The target is a dinitrogenase iron-molybdenum cofactor biosynthesis domain-containing protein from Bradyrhizobium.

Target sequence: MKIDSTTFGTITIDGKTYEHDVVVRLSGEIVKRKKKLSKKLHGTSHVLSEDEARFLFERGCDQVVIGSGQMGNVHLSPEAEAYFERKGCEVLLKPTPEAIQMFNRSRARRIGLFHVTC

Starting nanobody, numbered sequentially along the chain: QVQLVESGGGLVQAGGSLRLSCAASGFTFVEASFWWYRQAPGKEREWVAAITNRGGKTWYADSVKGRFTISRDNAKNTVYLQMNSLKPEDTAVYYCNVIVDLPGDGVALYWGQGTQVTVSA

Folding the sequences together gives this model.
Amino acid sequence: MKIDSTTFGTITIDGKTYEHDVVVRLSGEIVKRKKKLSKKLHGTSHVLSEDEARFLFERGCDQVVIGSGQMGNVHLSPEAEAYFERKGCEVLLKPTPEAIQMFNRSRARRIGLFHVTC
Amino acid sequence: QVQLVESGGGLVQAGGSLRLSCAASGFTFVEASFWWYRQAPGKEREWVAAITNRGGKTWYADSVKGRFTISRDNAKNTVYLQMNSLKPEDTAVYYCNVIVDLPGDGVALYWGQGTQVTVSA
């Protein structure tokens, strides 16, 4: 599978354009980001919570690639970072245009979370 | 204007206790989560504890779990770090941190000036 492009508010994956934040599972399945898991704990979806990290993680994952938005405004909470570390899962967090390049080039068993606005 | 002001640091003997405070202003306190970090000389800043908006859940770094307690007083717009069974390796400047949404779907990180904790053997 290939992440084709991103614009403000969109991401295109295997020729299909999504107008919301997406999660790319290990299988390649595309699902909607569950922003509420971060908003509930921290009052903002710009801080990725431990609950959202638990939702993202899949057994067998070596890498999580996080697109932090066009302006890089999504931050990984330290408790979510600690969760991934305990799972042996490397986190790569970059602004979304750079993150899609990293995702495409990676040979690891990886999941992706891509924020498509700020 | 967002402000965070830490206080309560000082010199204490190993095995002792201190309570740090972080007074917050310039944003809606109850809607924000808070983090404590610390930085020892020559080391990178490290995370210590977290508390959710409104105070429903807390987290701790393994190095402080069972010894430190984060709490908040929403009526006083203040976050606390109760530090018990202090060890020399807890010596650091302790910082309070908040992340606040800005108009236009942006976000800003704010840090206090820090308060020094020194634990003598």

All structures and binding outcomes here are predicted by computation, not measured.

## Trial 1

Problem: What does T52→Y, in CDR2, do to the starting nanobody?

Solution: It ranks far worse. T52 rests against the target's L41, and with tyrosine there no reliable binding arrangement emerges. The ring is probably too large for the space. The starting design remains the current lead.

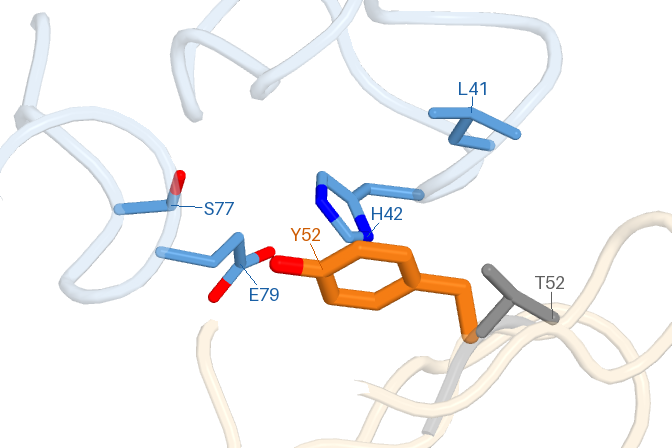
T52→Y overlaid on the earlier pose near L41, H42 and E79, with the old side chain gray, the new one orange and target residues blue. Each close-up shows one of several predicted models, with close polar atoms joined by dashes; only those that persist from model to model count as bonds in the text.

## Trial 2

Problem: How does the CDR3 change L109→Q fare?

Solution: It is a predicted gain and becomes the current lead. Leucine lies against the target's H75, whereas glutamine only grazes it. The binder's I99 now reaches H75, while its D105 loses a backbone hydrogen bond to target H46. The contacts alone do not explain the gain.

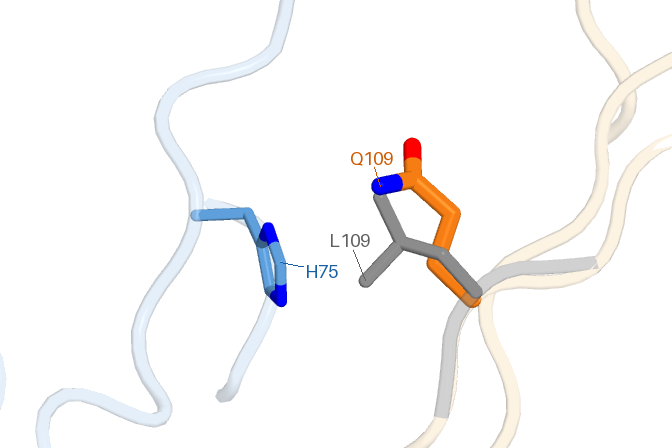
L109→Q beside the target's H75.

## Trial 3

Problem: What follows from T52→L in CDR2 with I99→A in CDR3?

Solution: The pair is a large predicted loss, and no dependable complex is modelled. Leucine may crowd the target's L41, and alanine would shorten the side chain covering target V47 and H75. Either could be responsible.

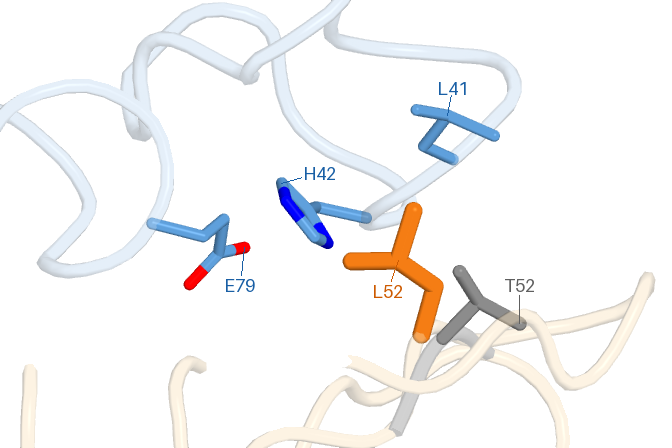
T52→L overlaid on the earlier pose, near target L41, H42 and E79.

## Trial 4

Problem: How do N53→R and K57→R, both in CDR2, compare with the current lead?

Solution: The variant ranks better, and both changes carry forward. R53 keeps the backbone-to-backbone hydrogen bond with target L41, trades packing on H42 for packing on L41, and adds a hydrogen bond to the backbone of K40. R57 preserves lysine's salt bridges to target E50 and D51 and also leans on L41. Arginine's long stem and hydrogen-bonding tip plausibly suit this mixed greasy and polar patch, though the two contributions cannot be separated.

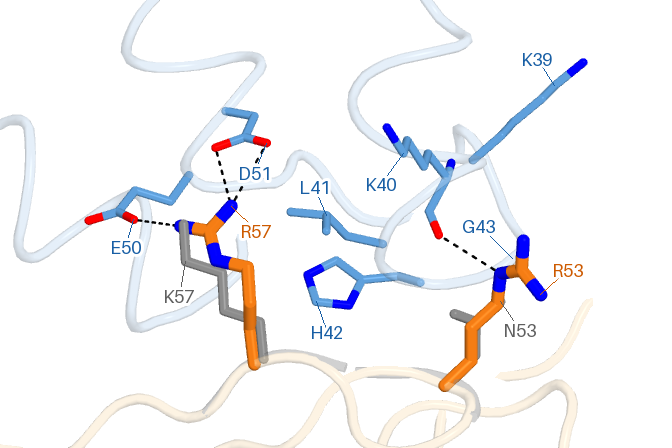
N53→R and K57→R with target K40, L41, H42, E50 and D51.

## Trial 5

Problem: What happens when CDR2 takes A50→V, R53→N and R57→D?

Solution: This is a far poorer predicted binder, with no trustworthy placement on the target. Aspartate at 57 would face the target's acidic E50 and D51, making repulsion the likeliest cause. However, valine also adds bulk near target E79, and asparagine undoes an earlier change.

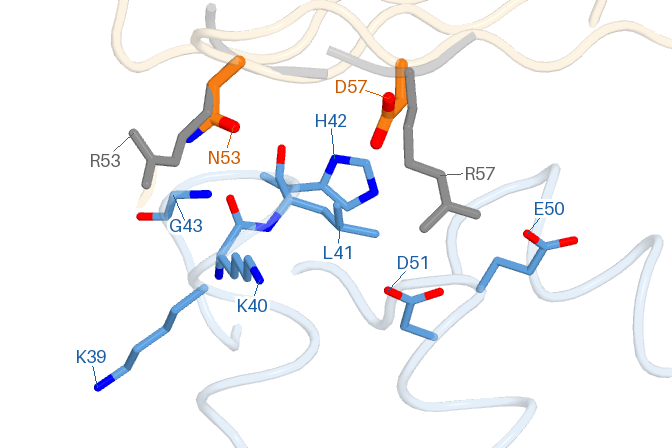
R53→N and R57→D overlaid on the earlier pose, near target L41, E50 and D51.

## Trial 6

Problem: Where does R53→D in CDR2, with G104→R in CDR3, leave the design?

Solution: It ranks far worse. D53 only brushes target K40, L41 and G43, without arginine's hydrogen bonds. Glycine 104 lightly touches target C118, but its replacement finds no lasting partner. The binder's D101 also loses its hydrogen bonds to target T44 and H46, and V107 leaves target N73. Both loops loosen, and neither change can be singled out.

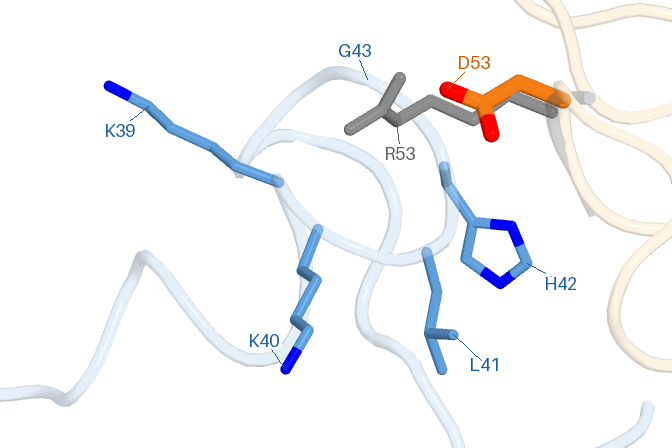
R53→D beside the target's K39 to G43.

## Trial 7

Problem: What is the effect of V107→S in CDR3?

Solution: A large predicted loss follows. Valine nestles against target H46 and N73, and with the smaller, polar serine the model finds no convincing complex. This nonpolar contact probably helps anchor CDR3.

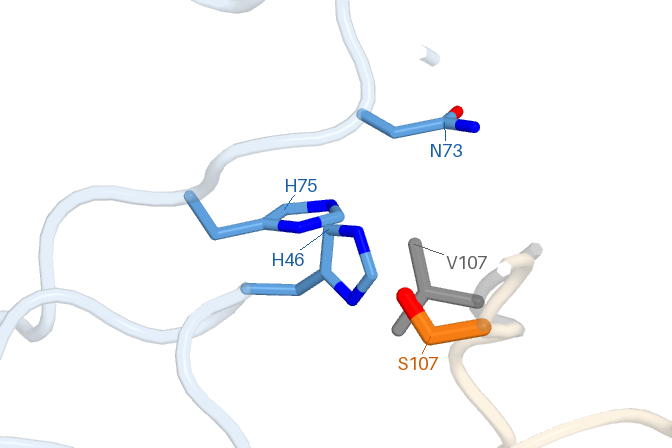
V107→S overlaid on the earlier pose, near target H46, N73 and H75.

## Trial 8

Problem: How does CDR2's T52→I and R53→D, combined with CDR3's V107→H, rank?

Solution: Far worse, with no reliable binding geometry. Isoleucine adds bulk beside target L41, aspartate removes arginine's reach to K40, and histidine puts a polar ring where valine meets target H46 and N73. Each position has figured in an earlier loss, so the cause stays open.

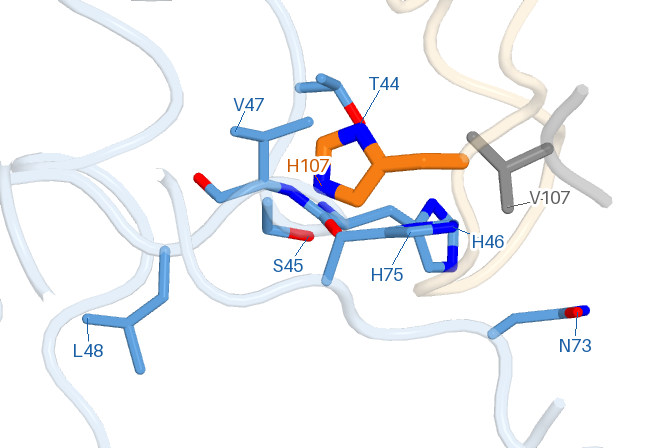
V107→H overlaid on the earlier pose, near target T44, H46, N73 and H75.

## Trial 9

Problem: What comes of T52→S in CDR2 with D101→E and G106→M in CDR3?

Solution: The result is a better predicted binder and the new current lead. Serine still sits against target L41. E101 packs against target T44, giving up aspartate's hydrogen bonds to T44 and H46. Where glycine only skims target H46 and N73, methionine lies across N73 and C118.

The binder's D105 regains its backbone hydrogen bond to H46. Its V107 picks up T44 and swaps packing on N73 for a backbone hydrogen bond, while W59 stops packing on target E50. A better-seated CDR3 may explain the gain, but the credit belongs to the set.

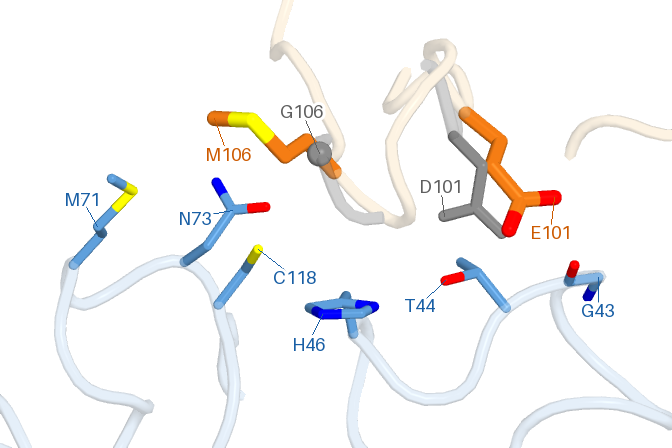
D101→E and G106→M with target T44, H46, N73 and C118.

## Trial 10

Problem: What does G104→S do in CDR3?

Solution: The ranking is essentially unchanged, so the current lead stays. Serine, like glycine, only grazes the target's C118, and its hydroxyl appears to have nothing to work with.

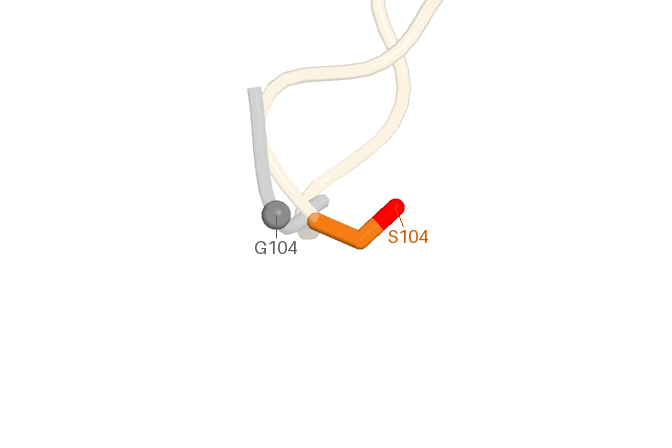
G104→S, with no target residue close enough to be drawn.

## Trial 11

Problem: How does R53→W in CDR2 compare?

Solution: It ranks about level, and arginine is retained. In the current lead, R53 hydrogen-bonds to the backbone of target K39, K40 and L41 and packs on L41 and H42. Tryptophan keeps all but the K39 bond and also covers G43, while CDR3 trades some contacts for others. Positive charge therefore seems dispensable here.

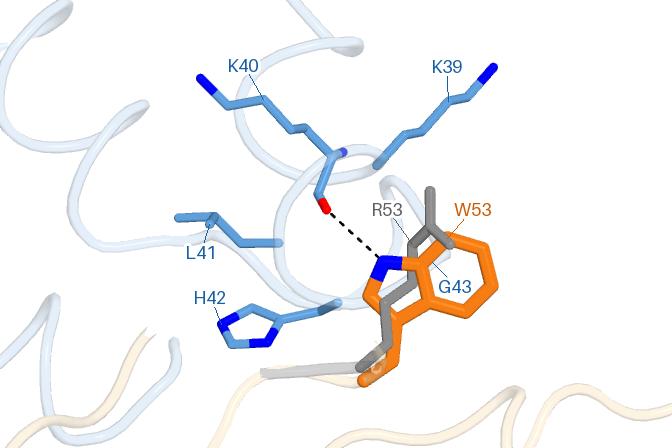
R53→W beside the target's K39 to G43.

## Trial 12

Problem: What results from R53→G in CDR2 with I99→V and D105→I in CDR3?

Solution: A predicted loss. G53 keeps only the backbone bond to target L41. V99 still meets target V47 but no longer H75, and I105 lacks aspartate's backbone bond to target H46. Although the binder's E101 gains a hydrogen bond to T44, M106 leaves C118 and V107 loses its hold on T44 and N73. These scattered losses probably add up.

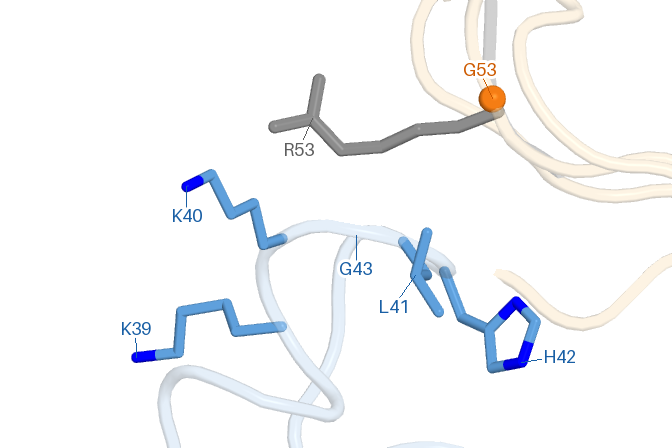
R53→G beside the target's K39 to G43.

## Trial 13

Problem: How do the CDR1 changes E31→Y and W35→R fare?

Solution: They rank far worse, and the nanobody docks differently. W35 covers target H42, V47 and P78 and hydrogen-bonds to E79, whereas R35 ends up against target F8, bonding to its backbone. Y31 loses glutamate's faint touch on H42 and G43. Removing the central indole is the likelier cause, though it is not tested alone.

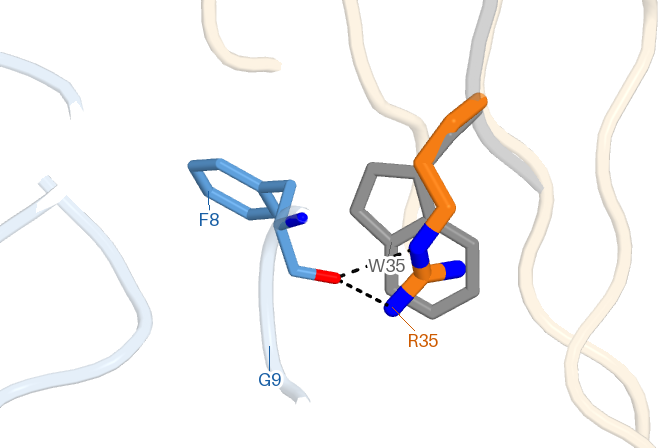
W35→R with the binders superimposed, near target F8 and G9.

## Trial 14

Problem: What does R57→L do in CDR2?

Solution: It makes a much poorer predicted binder. Arginine's salt bridges to target E50 and D51 vanish along with its packing on L41, and leucine makes no stable contact. The pose shifts, and the binder's V107 loses its backbone bond to target N73. The acidic pair apparently needs a positive partner.

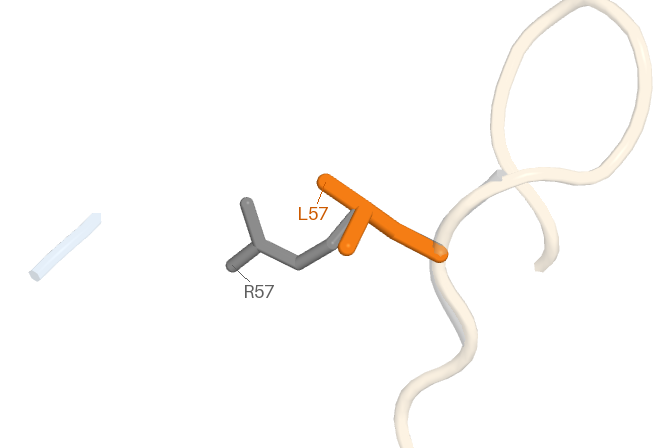
R57→L with the binders superimposed and no target residue close enough to be drawn.

## Trial 15

Problem: What about E31→G and S33→Y in CDR1, together with D105→E in CDR3?

Solution: The predicted loss is large. Serine 33 hydrogen-bonds to target H42 and the L41 backbone; tyrosine instead packs on both and bonds to E79. G31 has no steady contact, and E105 adds a backbone bond to target N73. Meanwhile, the binder's S52 leaves L41, R53 no longer pairs backbone to backbone with it, and R57 loses target E50. The ring may wedge CDR2 out of place.

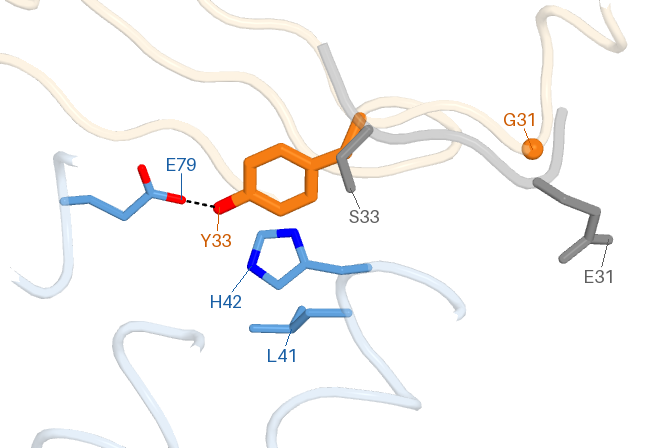
S33→Y and E31→G near target L41, H42 and E79.

## Trial 16

Problem: How does W59→T in CDR2 with D105→Q in CDR3 rank?

Solution: It ranks worse. Tryptophan spans target L41, H42 and E79 and hydrogen-bonds to E50, while threonine reaches only E79. The binder's R57 also loses its salt bridge to E50, and Q105 exchanges the backbone bond to target H46 for packing on C118. The missing indole plausibly matters most, but the changes are not separated.

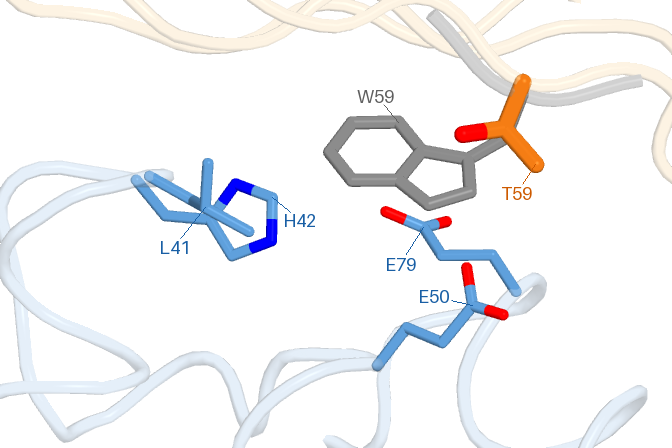
W59→T with target L41, H42, E50 and E79.

## What the target wants

The best design comes from trial 9 and carries T52→S, N53→R, K57→R, D101→E, G106→M and L109→Q. It ranks far better than the start, with a confidently predicted interface.

Final sequence: QVQLVESGGGLVQAGGSLRLSCAASGFTFVEASFWWYRQAPGKEREWVAAISRRGGRTWYADSVKGRFTISRDNAKNTVYLQMNSLKPEDTAVYYCNVIVELPGDMVAQYWGQGTQVTVSA

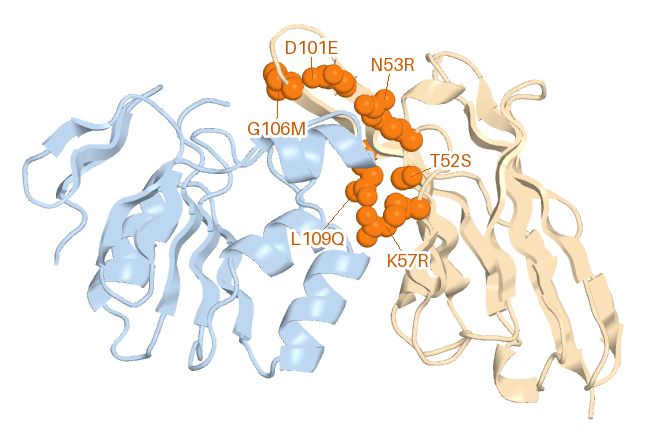
The final complex, with the target pale blue, the binder pale orange and side chains that differ from the start as orange spheres.

Around the target's L41 and H42, the predictions favor small polar residues at binder positions 33 and 52, and a large side chain at 53, arginine or tryptophan, that can both pack and hydrogen-bond to the backbone. Binder position 57 needs a positive charge facing target E50 and D51. The binder's W35 and W59, supported by framework Y37 and W47, supply aromatic cover from target L41 and H42 across to P78 and E79.

In CDR3, the favored design uses nonpolar side chains: I99 against target V47 and H75, M106 against N73 and C118, and V107 against T44 and H46. Binder position 104 tolerates serine, and glutamine is preferred to leucine at 109.

The predictions argue against bulk at 52, leucine or an acid at 57, and a polar replacement for V107. Less certainly, since these changes come only in combinations, they disfavor a ring at 33, aspartate or glycine at 53, and giving up W35 or W59.